User: The target is a Streptomyces peptidase inhibitor: MSVFSGVRTKAGVVSGAVLLAGLGIGATSGTAAAASGDCPKGWFCVWAGENYTGRMQKVQYDNADLSSHTVFANGFRSAFNNGNSCDVQVYGGKNYTKSLGTLKRGQKGSSDEVTIKVLSNKWVNCR

The starting minibinder is: GRRRRLLRRLREAMRFFQELAEAKGASNSAIFLAMFGKQQLTDQDPPDVDDLDEDSVEELDGVSDETIELAERYFRRAAAAV

The predicted pose of the binder on its target:
Amino acid sequence: MSVFSGVRTKAGVVSGAVLLAGLGIGATSGTAAAASGDCPKGWFCVWAGENYTGRMQKVQYDNADLSSHTVFANGFRSAFNNGNSCDVQVYGGKNYTKSLGTLKRGQKGSSDEVTIKVLSNKWVNCR
Amino acid sequence: GRRRRLLRRLREAMRFFQELAEAKGASNSAIFLAMFGKQQLTDQDPPDVDDLDEDSVEELDGVSDETIELAERYFRRAAAAV
């Protein structure tokens, strides 16, 4: 049972993380749909892990205080706005303070390097 | 001084990302990188790009120069990921 592990320590850095970050946006369309399929239509969903893995939390309405939603408040690495007609604005503070940006309707996102903390959310730009 | 230069650089990075994202549509990774850059500034309301003129520098009181540089780096990375 020869060990090729010594070679793999360096090869394991083949930056799969970089390629996986790209894949986190559904480079393989079926994968993105399947990974985010737990998010019901009409909801904004976040996951503690990248690529829609780990603990998930979801919200259907505006929330002025997400401090009890631990995946939102402690940080998520992937998100999916599966809303029906609106973009979702996310905030780093309660009561719609510390605006971080907007996820457009239908937008999915995943990151292998950053974690986003959100304490309030609001549906915006509804059509 | 140094702080005004850093704020000018941050504003330029934010505007650059915003213009690229509006023109091309931001990738999902780019959006997260930009949000992370803003998150570094969340001890106060983070300014929009139009709010980072000389008259709005005080909106970042209490934010260290190192944090401003970090936010600038993430906005430039977000622009590169668009």

All structures and binding effects here are computed predictions, not experimental findings.

The first step pairs Q39->V with Q44->R in the binder's second helix. Q39 hydrogen-bonds to the backbone of target T115 and K117, while Q44 grazes target K98. Is the pair harmful or helpful?

Model: Very harmful, the predictions suggest, so the starting design remains the incumbent, the best so far. The variant has no reliable placement on the target. Valine's side chain cannot form glutamine's hydrogen bonds, which may contribute.

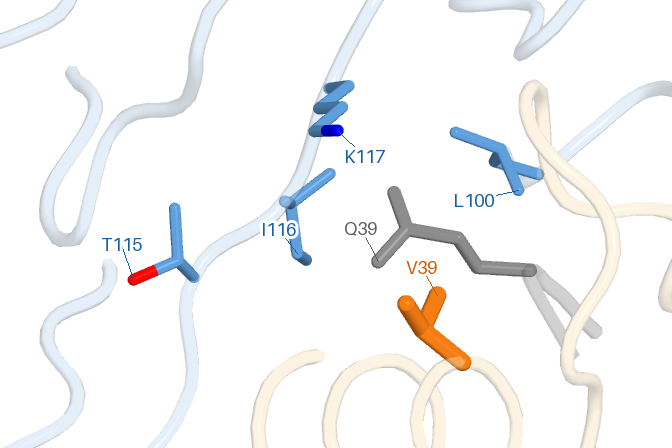
Q39->V, with the old side chain gray, the new one orange, and target L100, T115, I116 and K117 blue. Here and below, any dashes link polar atoms that lie close in one sampled model; a bond that most other predictions lack is treated as absent in the text.

User: Loop residue D45 brushes target K98, and binder R77, in helix 3, forms a salt bridge with target E113. Tighter or looser binding after D45->P and R77->F?

Model: Much looser, as modelled. The binder shifts, and neither new residue holds a lasting contact. Losing the charge pair could be responsible, as could proline constraining the loop.

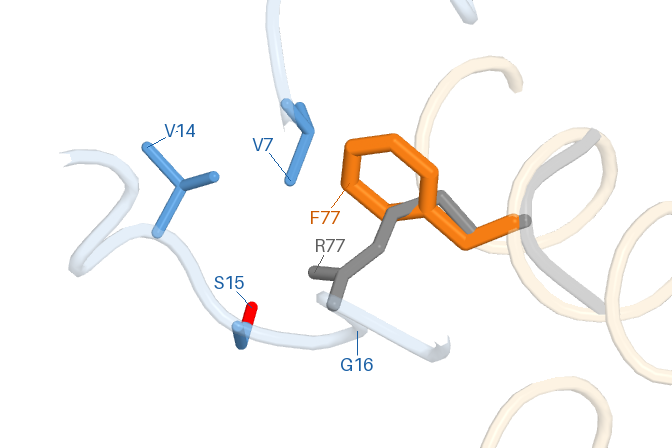
R77->F near target V7, V14 and S15, with the old binder overlaid on the new pose.

User: Binder F32, in helix 2, nestles among target F76 to S78, G109 to S111, and I116. Rank F32->V plus R77->A, at the salt bridge, against the incumbent: which binds more strongly?

Model: The incumbent, by a wide predicted margin. No dependable complex emerges. Valine probably underfills the ring's space, and alanine cannot pair with target E113.

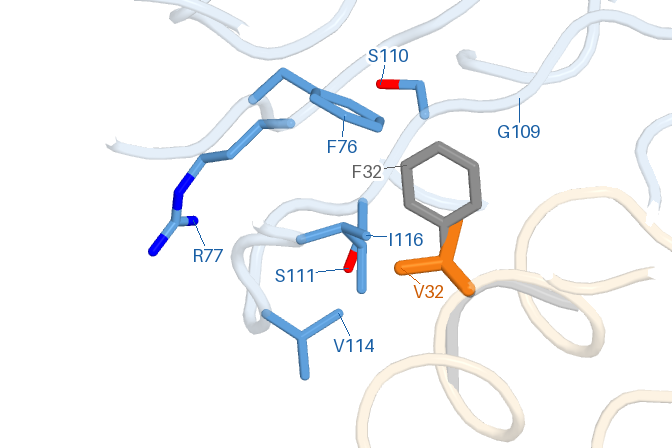
F32->V, overlaid on the earlier pose, near target F76, S110 and I116.

User: In helix 2, M35 lies against target V90 and L100 to L103, and Q39 bonds to the target backbone. After M35->A and Q39->F, how well does this binder bind?

Model: Probably far less well, with no clear binding mode predicted. Alanine would leave a hydrophobic patch uncovered and phenylalanine lacks the bonding amide, so either could be at fault.

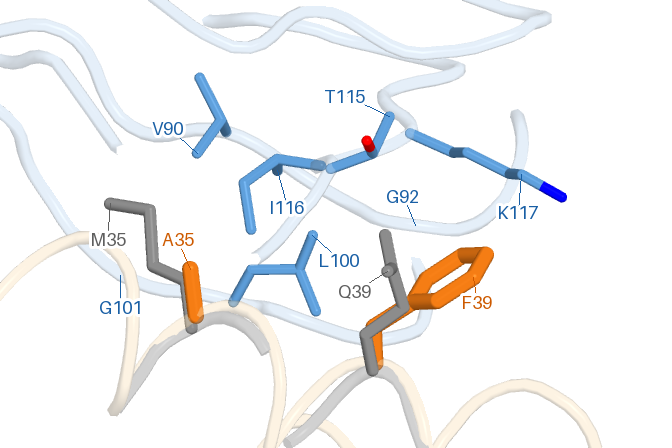
M35->A and Q39->F, overlaid on the earlier pose, near target V90, L100 and K117.

User: Binder S29, in helix 2, skims target S110, while Y74, in helix 3, rests on target V114. Can S29->T with Y74->I be regarded as beneficial?

Model: No, it is predicted to be highly detrimental, and the binder's placement becomes uncertain. These modest contacts hardly explain that, though both replacements branch near the backbone, which helices tend to disfavor.

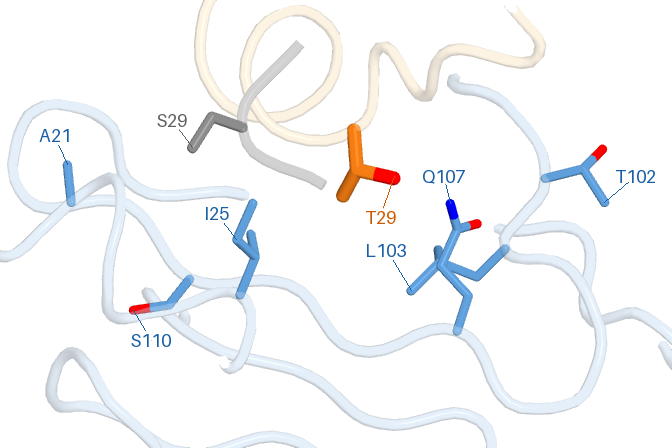
S29->T, overlaid on the earlier pose, near target L103, Q107 and S110.

User: In helix 2, N28 touches target K108 and G109, bonding to the former's backbone, and K38 leans on target L100. Is N28->Y with K38->N harmful or helpful?

Model: Severely harmful in the prediction, which gives no trustworthy arrangement. Asparagine may be too short and polar to cover target L100 as lysine's long stem does, but this step cannot separate the mutations.

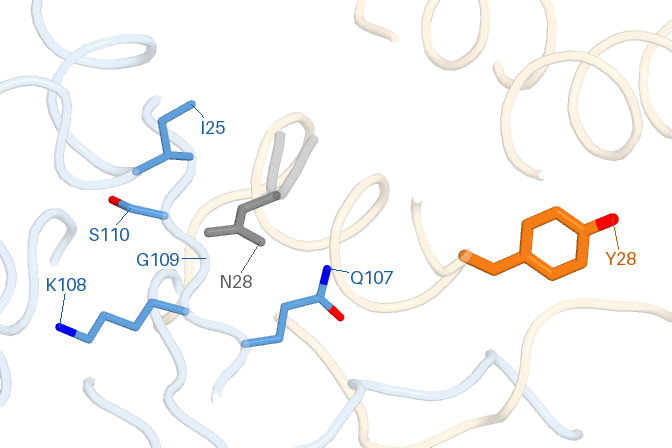
N28->Y, overlaid on the earlier pose, near target Q107 to S110.

User: Binder L33, in helix 2, lightly contacts target E113 and V114, as D45 does target K98. Tighter or looser after L33->N and D45->Q?

Model: Far looser, computationally, with no settled position. Such faint contacts explain little; perhaps leucine supports the helix better than asparagine.

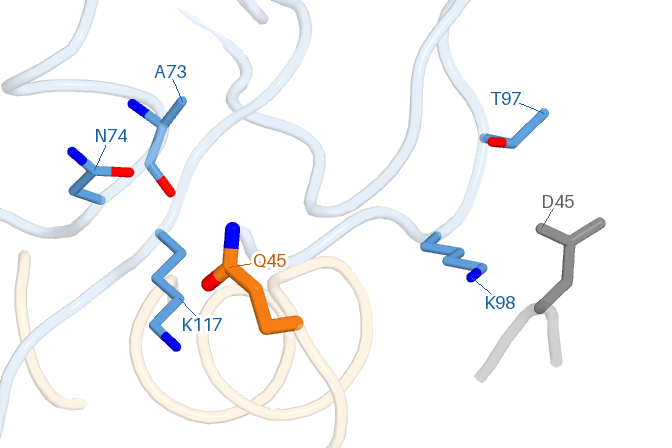
D45->Q, overlaid on the earlier pose, near target T97 and K98.

User: Binder F32 sits by target F76 and I116, and F36, a helical turn along, covers target V114 and I116. Which binds more strongly, the incumbent or a variant with F32->A and F36->I?

Model: The incumbent is expected to be much stronger. The variant cannot be placed reliably, plausibly because removing both rings strips away much of the binder's hydrophobic face.

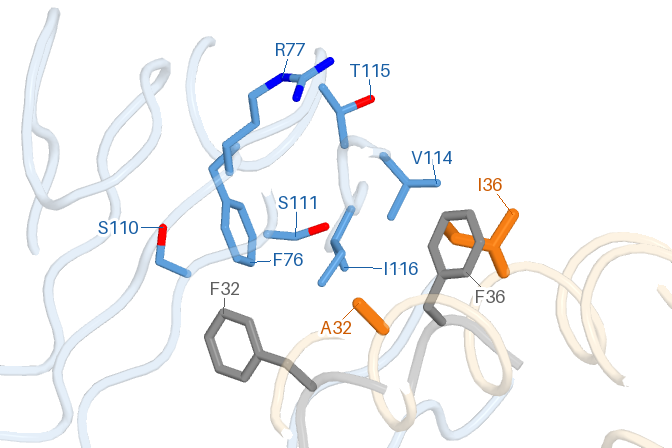
F32->A and F36->I near target F76, V114 and I116.

User: Binder Q39 bonds to the backbone of target T115 and K117, and binder R77 pairs with target E113. After Q39->I and R77->Y, how well does it bind?

Model: Much less well, by prediction, and the bound geometry is unresolved. Isoleucine has no amide and tyrosine no positive charge, so both polar attachments are presumably lost.

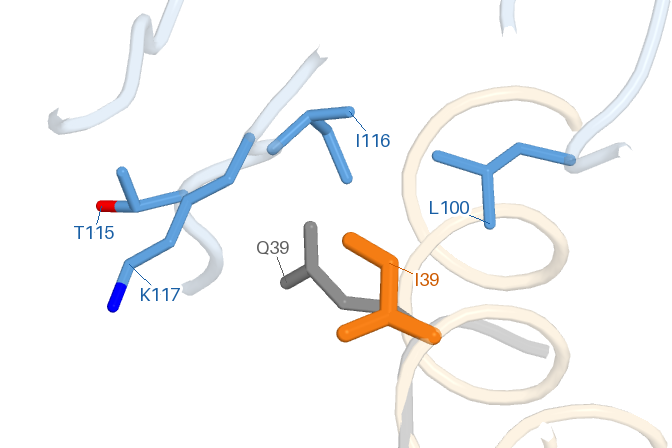
Q39->I, overlaid on the earlier pose, near target L100, T115 and K117.

User: In helix 2, L33 just reaches target E113 and V114, and D43 just reaches target K98. Can L33->E with D43->A be considered beneficial?

Model: No, the computed effect is strongly detrimental, with no convincing complex. Glutamate might repel target E113, or the binder's fold might miss the leucine. The starting design is still the incumbent.

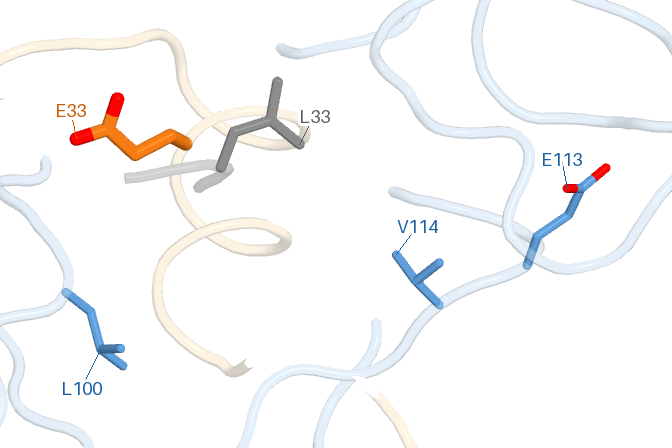
L33->E near target L100, E113 and V114.

User: Binder F36 covers target V114 and I116, while loop residue D50 has no consistent target contact. Is F36->Y with D50->R harmful or helpful?

Model: Helpful, according to the predictions, and both mutations carry forward in a new incumbent. Y36 keeps the same packing, R50 makes no lasting contact, and binder N28 gains a backbone-to-backbone hydrogen bond with target S110. Tyrosine seems to preserve the aromatic fit, but the contacts don't reveal which mutation brings the gain.

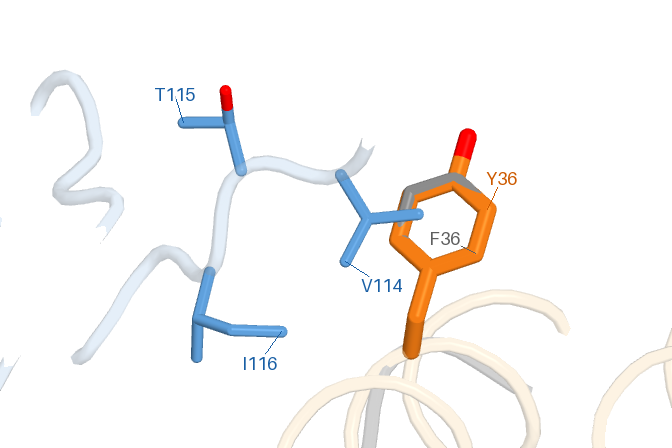
F36->Y beside target V114, T115 and I116.

User: Binder Y36 now lies over target V114 and I116, and binder R77 still pairs with target E113. Tighter or looser after Y36->Q and R77->W?

Model: Much looser, as modelled. Q36 reaches target V114 but not I116, W77 finds no stable partner, and the new backbone bond to target S110 disappears. Reduced hydrophobic coverage and the missing salt bridge are both plausible causes.

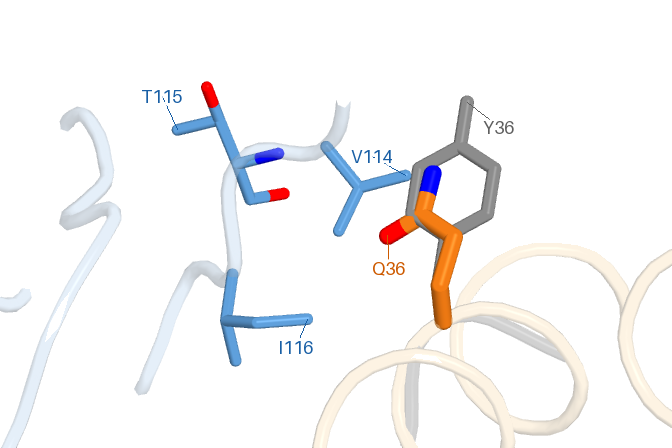
Y36->Q beside target V114, T115 and I116.

User: Binder Q39 bonds to the target backbone at T115 and K117, and loop residue P46 grazes target K98. How does Q39->V with P46->H rank against the incumbent?

Model: The incumbent's predicted binding is far stronger. The binder moves: V39 meets target L100, H46 holds no contact, and Y74 leaves target V114. Hydrophobic packing seems a poor substitute for glutamine's bonds, though losing proline may also matter.

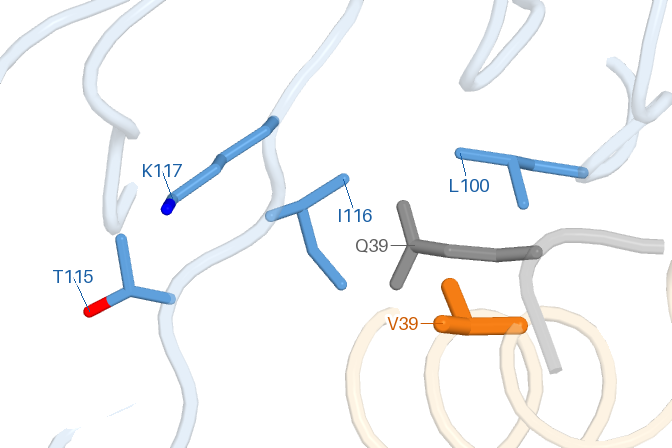
Q39->V near target L100, T115 and K117.

User: Binder N28 now hydrogen-bonds with target Y52 and S110, and F32 fills the site around target F76, A79 and I116. After N28->S and F32->P, how well does it bind?

Model: Probably far less well; the prediction cannot settle on a placement. Proline removes the ring and tends to break helices, making it the likelier culprit, though it is not tested alone.

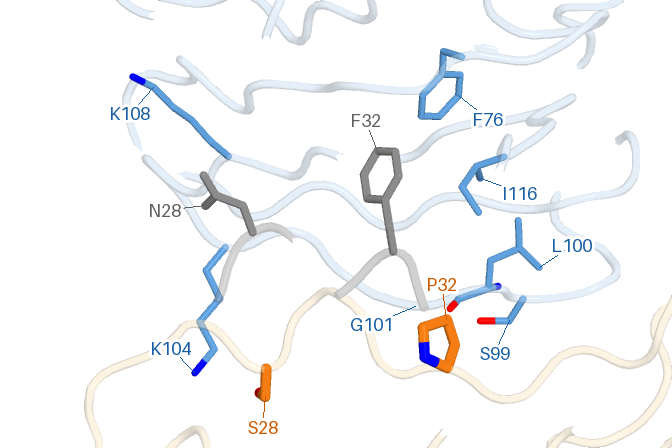
F32->P and N28->S, overlaid on the earlier pose, near target F76, K108 and I116.

User: Binder N28 also touches target K108 and G109, and K38 rests against target L100. Is N28->Y with K38->F beneficial for engaging the target?

Model: No, it is modelled as very detrimental, leaving no credible bound arrangement. A rigid ring may not fit where flexible lysine does, but again the two effects are entangled.

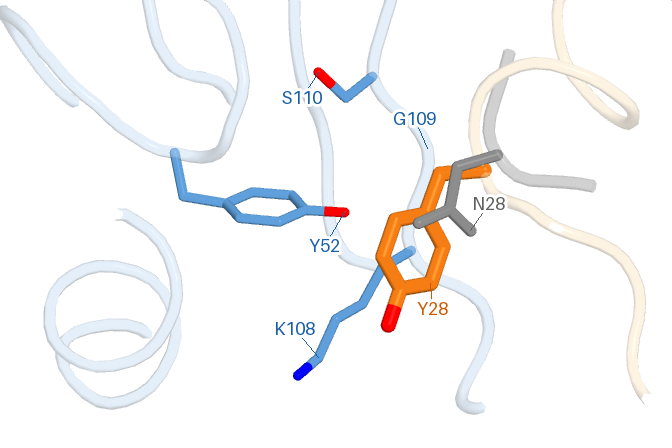
N28->Y near target Y52 and K108 to S110.

User: Binder N28 contacts target Y52 and K108 to S110, while D45 brushes target K98 from the loop. Is N28->Y with D45->L harmful or helpful?

Model: Helpful, apparently: predicted binding improves, and both mutations join the incumbent. Y28 spreads over target A79, L103 and Q107 to G109, hydrogen-bonding to the backbone of K104 and Q107. The backbone of L45 bonds to target K98, and binder K38 gains a bond to the backbone of target S99, although binder I31 and F32 give up some packing.

Tyrosine's ring and hydroxyl seem suited to this partly polar patch. Both earlier variants with Y28 also replace K38, which suggests that losing lysine is their problem.

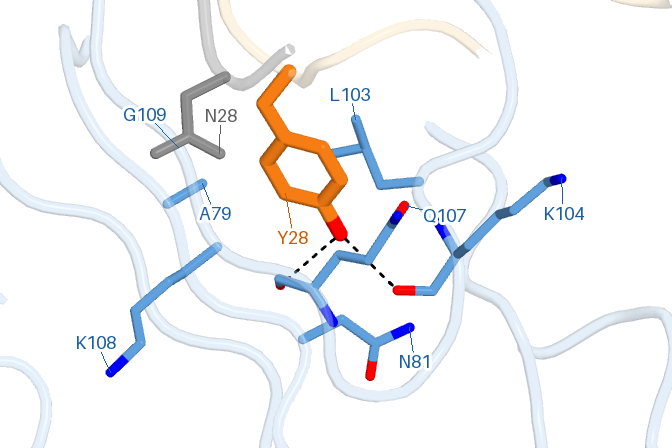
N28->Y among target A79, L103, K104 and Q107.

User: Binder Y28 covers that patch around target L103, and Y74 touches target V114. Rank Y28->N with Y74->V against the incumbent: which is stronger?

Model: Neither; they look equivalent in the predictions, so the incumbent stays. N28 bonds to target Q107 and touches K108 and G109, while V74 loses contact. Binder R50 picks up target N95 and T97, perhaps compensating. Neither tyrosine appears essential, so L45 may account for some of the previous gain.

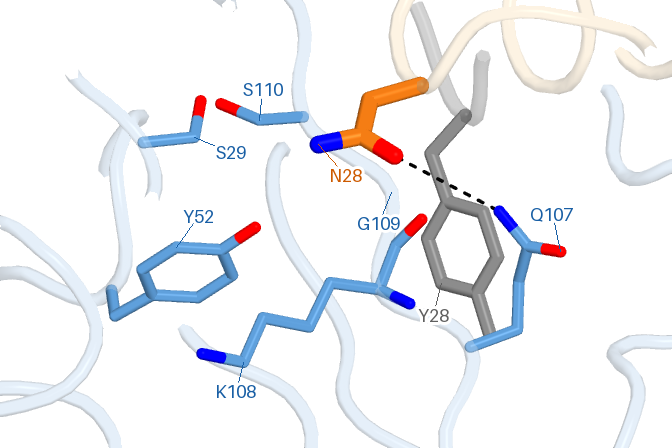
Y28->N near target Y52, Q107 and K108, with the old binder overlaid on the new pose.

User: Binder Q39 lies against target L100 and K117, bonding to the latter's backbone, and loop residue V49 pairs backbones with target K98. After Q39->D and V49->F, how well does it bind?

Model: Much less well, by prediction, with no well-defined complex. Aspartate's shorter, charged side chain cannot donate a hydrogen bond as glutamine's does, and a bulky ring might disturb the loop.

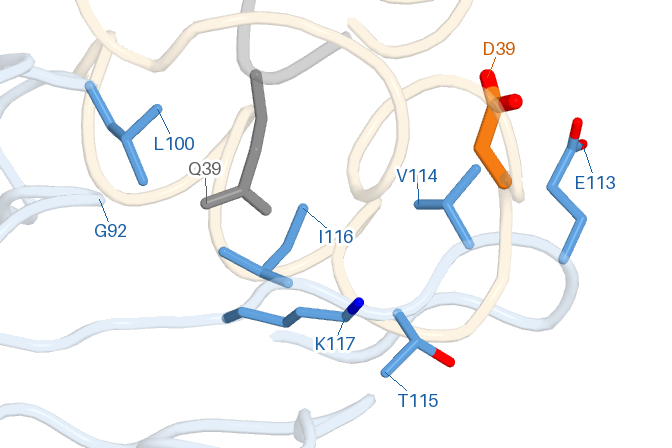
Q39->D, overlaid on the earlier pose, near target L100, T115 and K117.

User: Which design is best overall?

Model: The incumbent carrying N28->Y, F36->Y, D45->L and D50->R, which is predicted to bind far better than the start.

Its sequence is: GRRRRLLRRLREAMRFFQELAEAKGASYSAIFLAMYGKQQLTDQLPPDVRDLDEDSVEELDGVSDETIELAERYFRRAAAAV

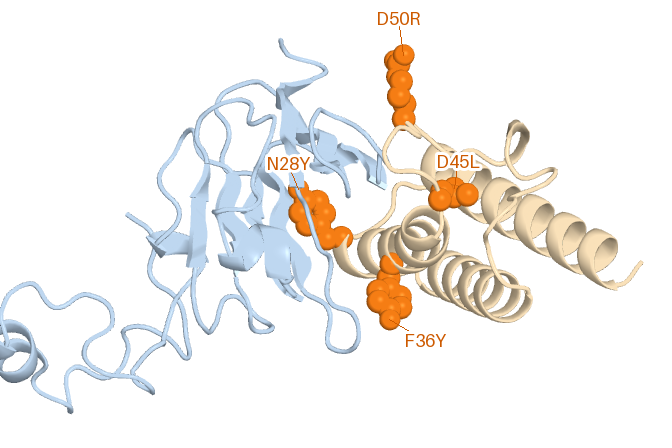
The final complex, with the target pale blue, the binder pale orange and the side chains that differ from the start as orange spheres.

User: What does this target want from a binder?

Model: The predictions favor a hydrophobic face on helix 2: phenylalanine at 32 against target F76 and I116, methionine at 35 over target V90 and L100, and an aromatic ring at 36 beside target V114. Position 28 accepts tyrosine or asparagine, both able to hydrogen-bond near target Q107.

Around that face, they favor long polar side chains: glutamine at 39 for the backbone of target K117, lysine at 38 for target S99 and L100, and arginine at 77 for target E113. The binder loop containing L45, P47, V49 and R50 adds backbone hydrogen bonds to target T97 through S99. Binder Y74 looks dispensable in at least one setting.

They argue against shrinking binder F32 or M35, removing the ring at 36, making L33 polar, putting proline in the contact helix, or replacing K38, Q39 or R77. Because every step changes two residues, each single-position preference remains an inference.